# Reading the interface between a minibinder and a monooxygenase

The binder covers a surface where a helical stretch, rich in glutamine and histidine, lies beside nonpolar strand residues and a proline-containing loop. This surface belongs to an antibiotic biosynthesis monooxygenase from Nitrososphaerota.

Target sequence: MVVIMLDAKIKPGMLDDFKNWITESNKVISKFDGFVSRRLLESMDGSHRVLVEFQTHEQLIRMSQSPEHQTVHKQGQELRESGPTPTMYKVIAE

Starting minibinder, 85 residues: NEGKKVIVTIPDPEGKRPATITAVPYGKGPVFAFVRYKLKKGEPLVMMFEVNLDANESQAEQERKILAEYEKNRARFKAIYRANQ

Structure prediction before any mutation:
């Protein structure tokens, strides 16, 4: 199991659009082999992160480098101030 | 428009084994690049960073941009590499 945390710096006034983009892009991304989950998180200080989980690194990389992902990623970039900044994790307990 | 996959070979942080960086350009803009370091045991250590590429520029220019962005992350990736030995 592999997890990516993506810091999301959403443009002011675009949170609802970004939430809709997460929902719609999940319909595309969830069809890839190894997909587990993709969720938008909001912290108590109002900051946002996207949490993505796949079964293997290679399945995640294949999704990330696909034309389908590149299309939705470009759409999401229009809603971000900057980034995203990715951090990779492996699952060590559950 | 999707470009051709770019594969760059680099030394690992200790200079002992080759490692790879891969990215797929899409038009002109940011994409994720993935670094694979071989470890003595188990799956490779995978790192990622964002890089701006143009699918229509030369392969040499794409590689230069990937390496320049990798260099900005190299110290952080080296620390993570050492922690996983």
């Amino acid at each position: 199991m592999v997890v990516i945390m993506l810091d999301a710096k959403i443009k002011p006034g675009m949170l609802d659009d970004f939430k809709n983009w997460i929902t719609e892009s999940n319909k595309v991304i969830s069809k890839f082999d190894g997909f587990v989950s993709r969720r938008l998180l909001e912290s108590m200080d109002g900051s946002h992160r996207v949490l993505v989980e796949f079964q293997t690194h290679e399945q995640l990389i294949r999704m990330s480098q696909s034309p389908e992902h590149q299309t939705v990623h470009k759409q999401g970039q229009e809603l971000r101030e900057s980034g995203p900044t990715p951090t990779m994790y492996k699952v060590i307990a559950e | 428009n999707e470009g051709k996959k770019v594969i760059v070979t680099i030394p690992d942080p200790e200079g002992k084994r080759p490692a790879t960086i891969t990215a797929v350009p899409y038009g002109k803009g940011p994409v994720f690049a993935f670094v694979r370091y071989k470890l003595k045991k188990g799956e490779p250590l995978v790192m990622m960073f964002e890089v701006n590429l143009d699918a229509n520029e030369s392969q040499a220019e794409q590689e230069r941009k990937i390496l320049a962005e990798y260099e900005k992350n190299r110290a952080r990736f080296k620390a993570i590499y050492r922690a996983n030995q």

All structures and effects on binding here are computed, not measured. Each variant is built from, and compared with, the best design so far, called the working design.

## 1. E50R

Binder E50, on strand 4, hydrogen-bonds to target Q77. Is the E50R variant predicted to bind more tightly than the starting design?

Result: No, far less tightly. The variant cannot be placed reliably on the target, so its contacts are unknown. Arginine's length or positive charge may suit this site poorly. E50 stays.

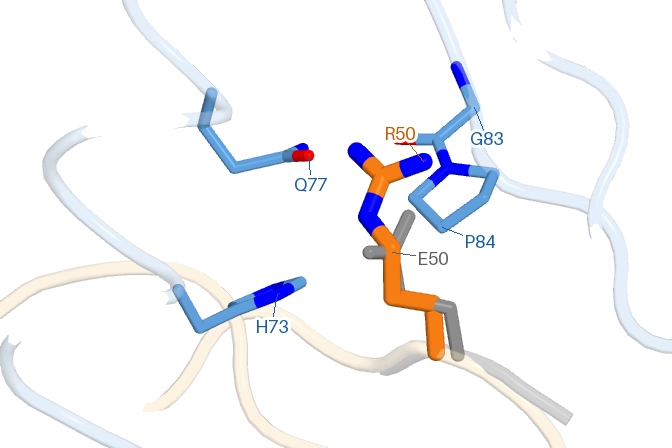
E50R near target H73, Q77, G83 and P84, with the old side chain gray, the new one orange and target residues blue. Only one of the repeated predictions is pictured each time, with dashes for its possible hydrogen bonds; the text counts only contacts that most of the models share.

## 2. V24I and P25V

On binder strand 2, V24 rests against target Q65 and hydrogen-bonds through its backbone to target Q70, while P25 has no consistent contact. Is the predicted effect of V24I with P25V enhancing, neutral or detrimental?

Result: Enhancing, and this becomes the working design. I24 still meets Q65, and V25 grazes Q70. Binder Y26 gains packing on target S66 and hydrogen bonds to Q65 and Q70, although binder P30 and V46 lose target Q77 and H57, respectively. A better-seated Y26 loop may explain the gain, but neither replacement can be credited alone.

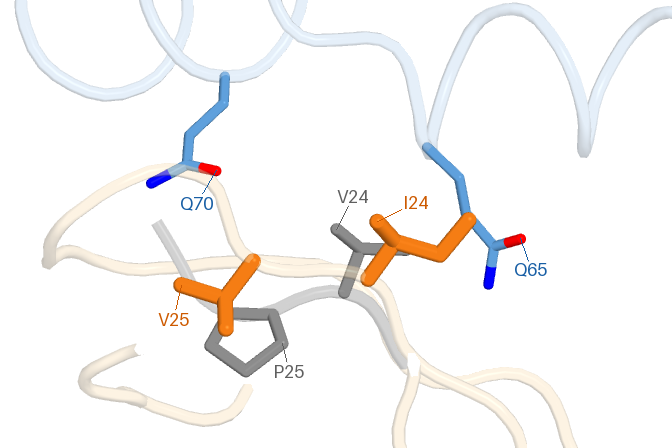
V24I and P25V beside target Q65 and Q70.

## 3. A23I

Binder A23, on strand 2, only brushes target Q65. Does A23I do anything to predicted binding?

Result: Yes, it weakens it. Isoleucine engages Q65 no further, although binder P30 regains target Q77. The contacts do not explain the loss, and A23 stays.

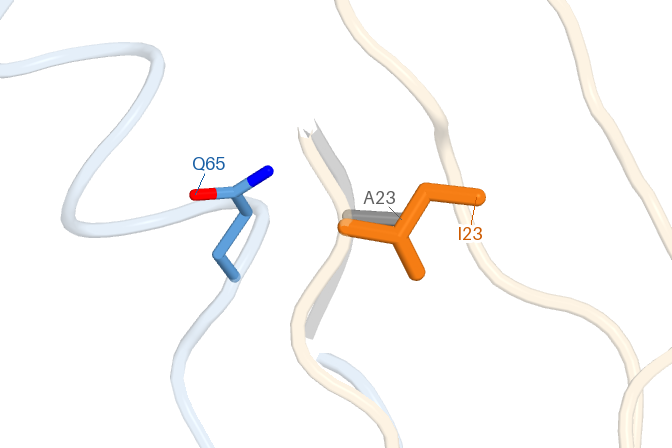
A23I beside target Q65.

## 4. T22M and V31N

The backbone of binder T22, on strand 2, hydrogen-bonds to target Q65, and binder V31, on strand 3, lies against target Q70. Is the variant with T22M and V31N expected to bind more tightly than the working design?

Result: No, far less tightly. M22 only skims Q65, N31 still meets Q70, and binder V46 loses target M88. The lost hydrogen bond and asparagine's poor fit to strands could both contribute. Neither replacement is kept.

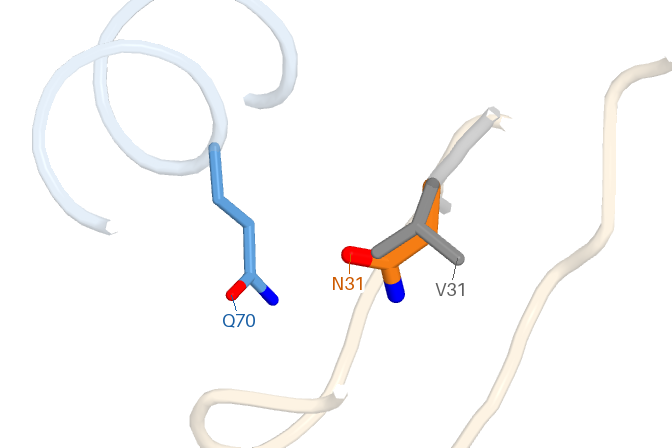
V31N beside target Q70.

## 5. A23L

The small binder residue A23 has only marginal contact with target Q65. Is A23L enhancing, neutral or detrimental for modelled affinity?

Result: Detrimental. Leucine's contact is equally marginal, and binder T22 loses its backbone hydrogen bond to Q65. As with isoleucine, extra bulk may disturb the strand without adding useful packing. A23 stays.

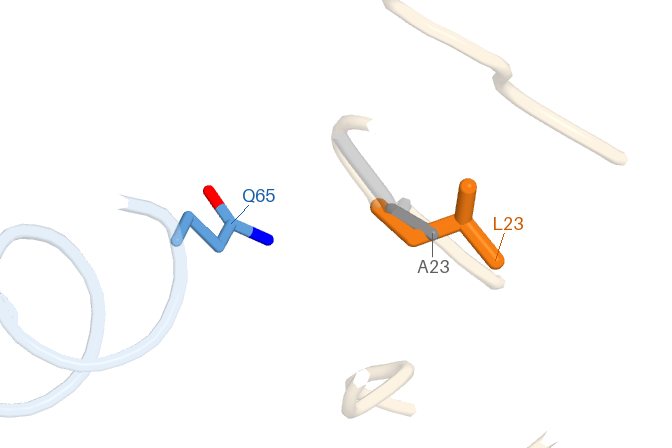
A23L beside target Q65.

## 6. R36K

Binder R36, on strand 3, forms a salt bridge with target E58. Does R36K change predicted binding at all?

Result: Not really, it is neutral. Lysine keeps the salt bridge, and binder V46 picks up target H57. Either positive side chain seems adequate. The working design keeps R36.

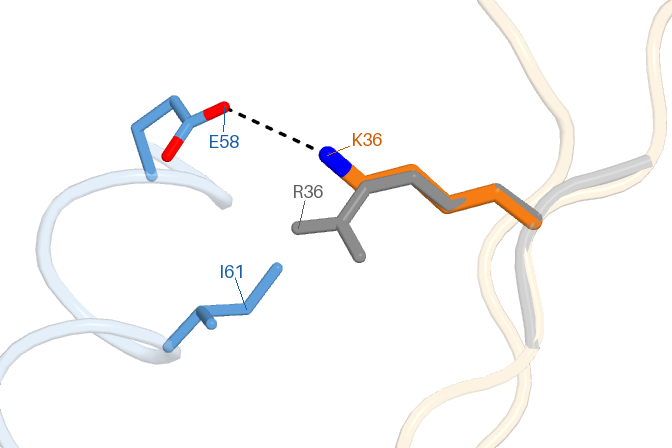
R36K near target E58 and I61.

## 7. G29Q

Binder G29, on strand 3, lightly touches target Q70. Is the G29Q variant predicted to bind more tightly than the working design?

Result: No, less tightly. Q29 packs against Q70 and hydrogen-bonds to it, and the backbone of binder I24 also bonds to Q70. However, binder K28 loses its backbone hydrogen bond to target K74. Glycine may permit a backbone shape worth more than the added contacts, and it stays.

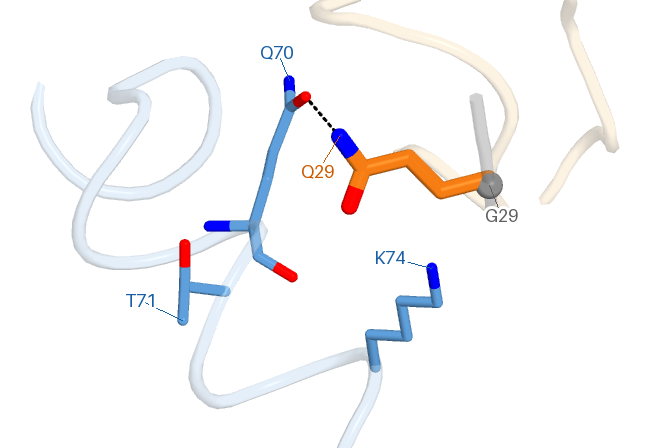
G29Q near target Q70, T71 and K74.

## 8. T22Q and F34N

Binder T22 bonds through its backbone to target Q65, while F34, on binder strand 3, covers target I61, S64 and Q65. Is T22Q with F34N enhancing, neutral or detrimental for computed affinity?

Result: Detrimental. Q22 keeps the backbone hydrogen bond and also bonds to Q65 through its side chain, but N34 hardly reaches I61 and Q65, and binder V46 loses target M88. Lost aromatic packing is a plausible cause, though the pair does not isolate it. Both are dropped.

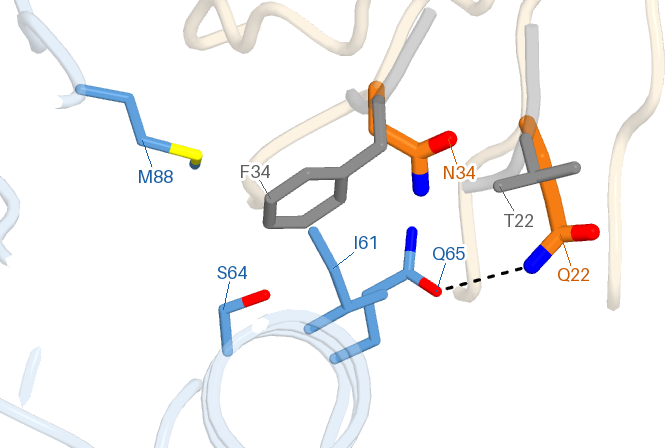
F34N and T22Q with target I61, S64, Q65 and M88.

## 9. M48W

Binder M48, on strand 4, nestles against target I4, P86 and M88. Does M48W do anything to modelled binding?

Result: Yes, it weakens it greatly. Tryptophan keeps I4 and P86 and reaches target L6, but gives up M88, while binder F32 loses P86. The rigid ring is probably too bulky for a site that flexible methionine fits. M48 stays.

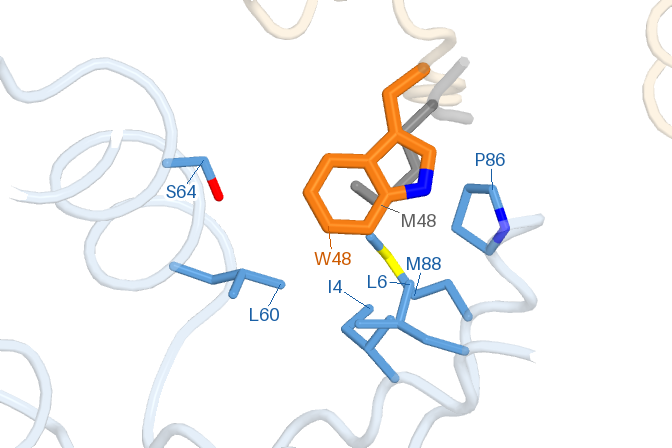
M48W among target I4, L6, L60, S64, P86 and M88.

## 10. A23N

Binder A23 just reaches target Q65, and asparagine puts a polar amide in its position. Is the A23N variant expected to bind more tightly than the working design?

Result: No, less tightly. The contacts are unchanged and offer no explanation. Since polar and nonpolar replacements both lose, size may matter more than polarity. A23 stays.

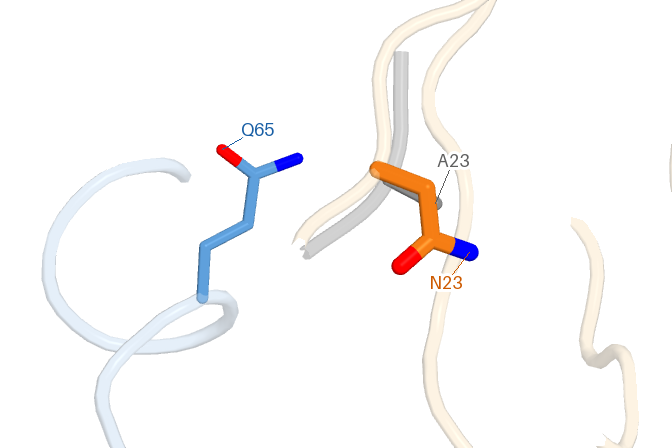
A23N beside target Q65.

## 11. Y26V and P30E

Binder loop residue Y26 lies across target S66, P67 and Q70, hydrogen-bonding to the backbone of target Q65 and, through its own backbone, to Q70. Binder P30, on strand 3, rests on target H73. Is the predicted effect of Y26V with P30E enhancing, neutral or detrimental?

Result: Strongly detrimental. No dependable bound arrangement emerges. Losing tyrosine's broad contact, proline's rigidity or both may be responsible. Neither replacement is kept.

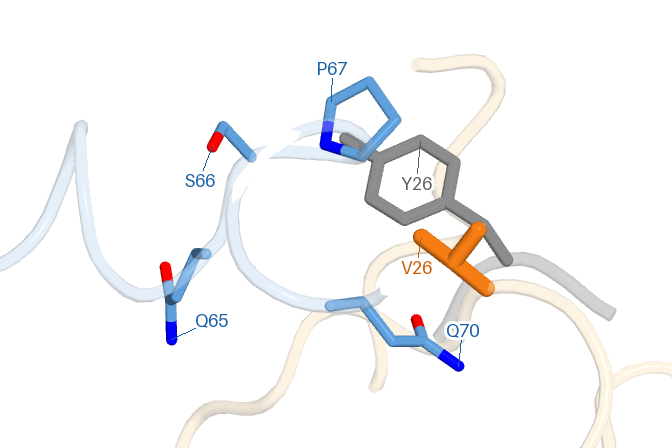
Y26V, with the variant laid onto the earlier design's pose, near target Q65, S66, P67 and Q70.

## 12. I24V and F32E

Binder I24 contacts target Q65, and F32, on binder strand 3, sits against target H69, H73, P84 and P86. Do I24V and F32E together alter predicted binding?

Result: Not really, the pair is neutral. V24 keeps Q65, while E32 keeps H73 and hydrogen-bonds to target S64. Binder P30 gains target Q77, binder E50 trades its Q77 bond for packing on P84, and binder V46 and M48 lose target M88. Gains may offset losses. The working design is unchanged.

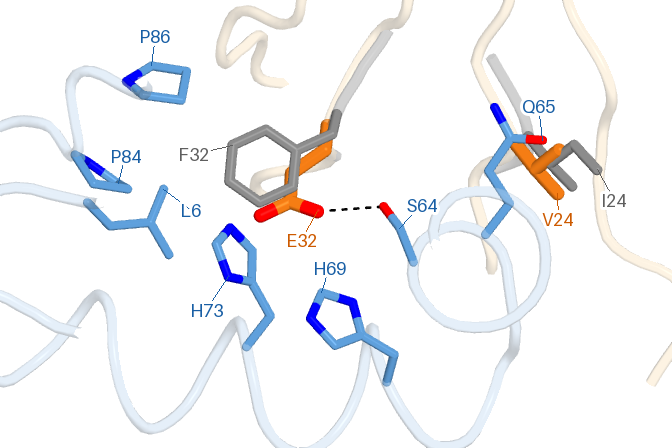
F32E and I24V with target L6, S64, Q65, H69, H73, P84 and P86.

## 13. V46M

Binder V46, on strand 4, leans on target M88. Is the V46M variant predicted to bind more tightly than the working design?

Result: No, about as tightly. Methionine adds target I61, and binder P30 gains target Q77, but binder T22 loses its backbone bond to target Q65. These changes may cancel, and the replacement is not kept.

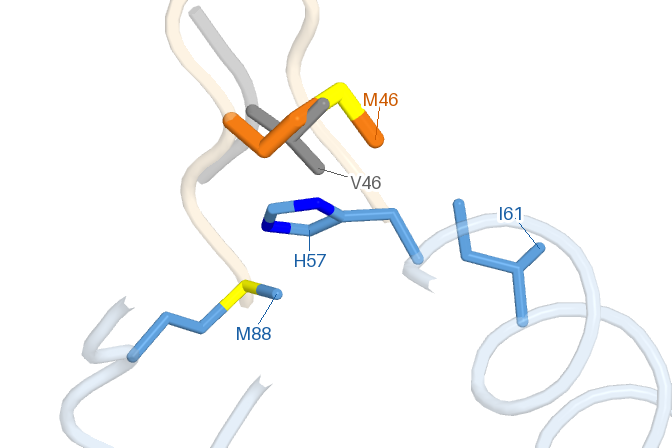
V46M near target H57, I61 and M88.

## 14. E50Q

In the working design, binder E50 hydrogen-bonds to target H73 and Q77. Is E50Q enhancing, neutral or detrimental for modelled affinity?

Result: Enhancing, and Q50 joins the working design. It keeps those bonds and adds one to the backbone of target G83, while binder P30 gains Q77. Unlike arginine, glutamine matches glutamate's size, and its amide can donate a hydrogen bond, probably to the G83 carbonyl.

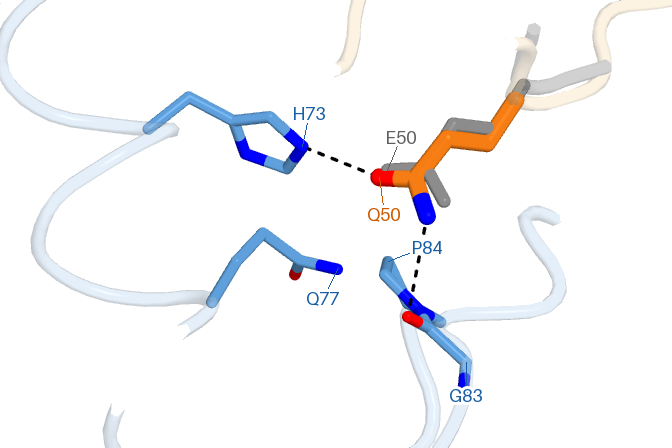
E50Q near target H73, Q77, G83 and P84.

## 15. A33P

Binder A33, on strand 3, makes no lasting contact with the target. Does A33P do anything to computed binding?

Result: Yes, it weakens it. P33 grazes target Q65, and binder F32 gains a backbone hydrogen bond there. However, binder P30, V31 and F32 lose target Q77, Q70 and P84, respectively. Proline, with its constrained backbone and missing amide hydrogen, likely distorts the strand. A33 stays.

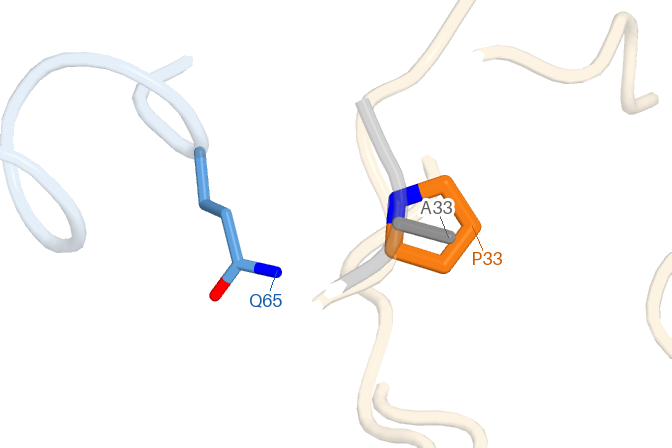
A33P beside target Q65.

## 16. R76K

R76, on the binder's helix, skims target T85 and P86. Is the R76K variant expected to bind more tightly than the working design?

Result: No, about as tightly. Lysine makes the same faint contacts, although binder P30 loses target K74 and binder Q50 loses its bond to target Q77. This position seems peripheral, and R76 stays.

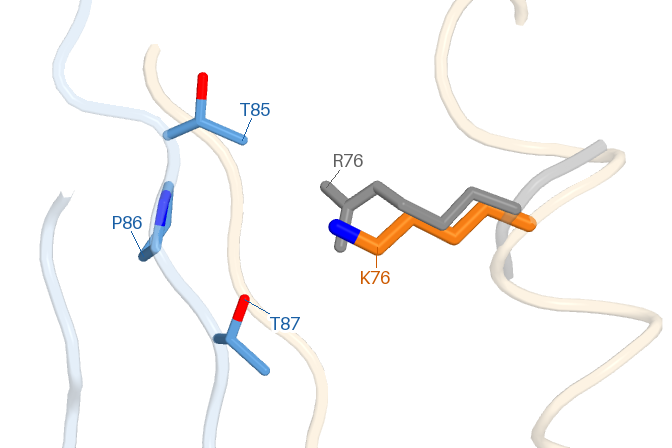
R76K near target T85, P86 and T87.

## 17. V46Y

The short side chain of binder V46 touches target M88. Is V46Y enhancing, neutral or detrimental for predicted affinity?

Result: Enhancing, and Y46 is carried forward. It spans target H57, I61 and M88, although binder P30 loses target K74. A broad, rigid ring may cover this patch better than either valine or methionine.

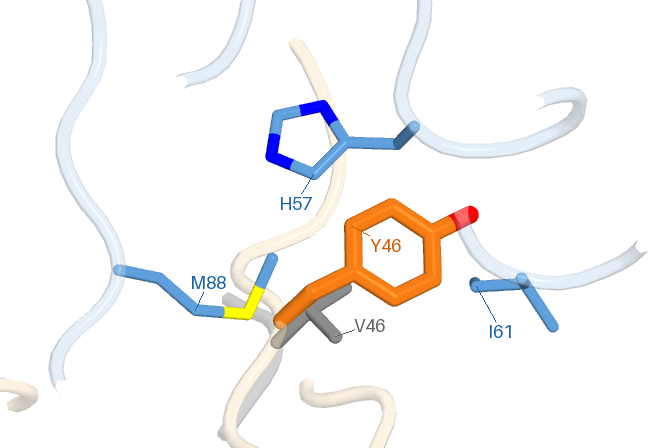
V46Y near target H57, I61 and M88.

## 18. A23L

With Y46 and Q50 now in the binder, its A23 still only brushes target Q65. Does A23L affect predicted binding in this setting?

Result: Yes, it weakens it again. Leucine adds no contact, and this time binder F34 loses its packing against Q65. Extra bulk may again unsettle nearby residues. A23 stays.

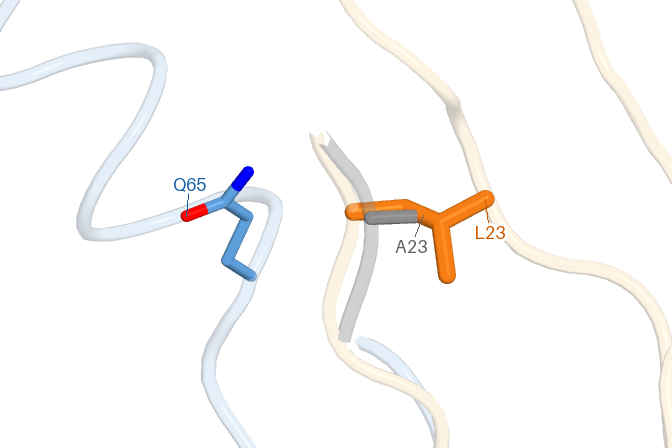
A23L beside target Q65.

## What this target wants from a binder

The best design overall is variant 17, carrying V24I, P25V, V46Y and E50Q. It is predicted to bind far better than the starting design, and its interface is modelled with confidence.

Final sequence: NEGKKVIVTIPDPEGKRPATITAIVYGKGPVFAFVRYKLKKGEPLYMMFQVNLDANESQAEQERKILAEYEKNRARFKAIYRANQ

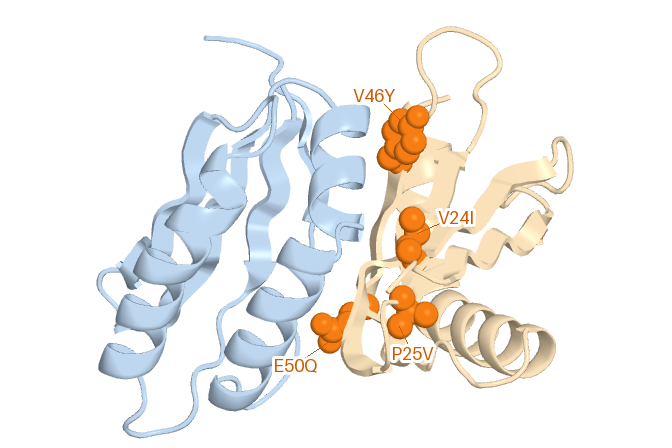
The final complex, with the target pale blue, the binder pale orange and side chains that differ from the start as orange spheres.

Along the target's helical stretch, the predictions favor backbone hydrogen bonds from binder T22, Y26 and K28 to target Q65, Q70 and K74, respectively, with packing from binder I24, Y26, P30, V31, F32 and F34. Aromatic rings at binder positions 26 and 34 appear valuable, though each is replaced only alongside another residue. Position 32 tolerates glutamate, at least together with I24V.

On binder strand 4, the predictions favor an aromatic side chain at 46 to cover target H57, I61 and M88, flexible methionine at 48 against target I4, P86 and M88, and a neutral amide at 50 to bond with target H73, Q77 and G83. Arginine and lysine serve about equally at binder positions 36 and 76.

The predictions argue against enlarging binder A23 or G29, and against proline at 33, tryptophan at 48 or arginine at 50. Added contacts alone do not ensure a predicted gain, so each is best weighed against what it displaces elsewhere.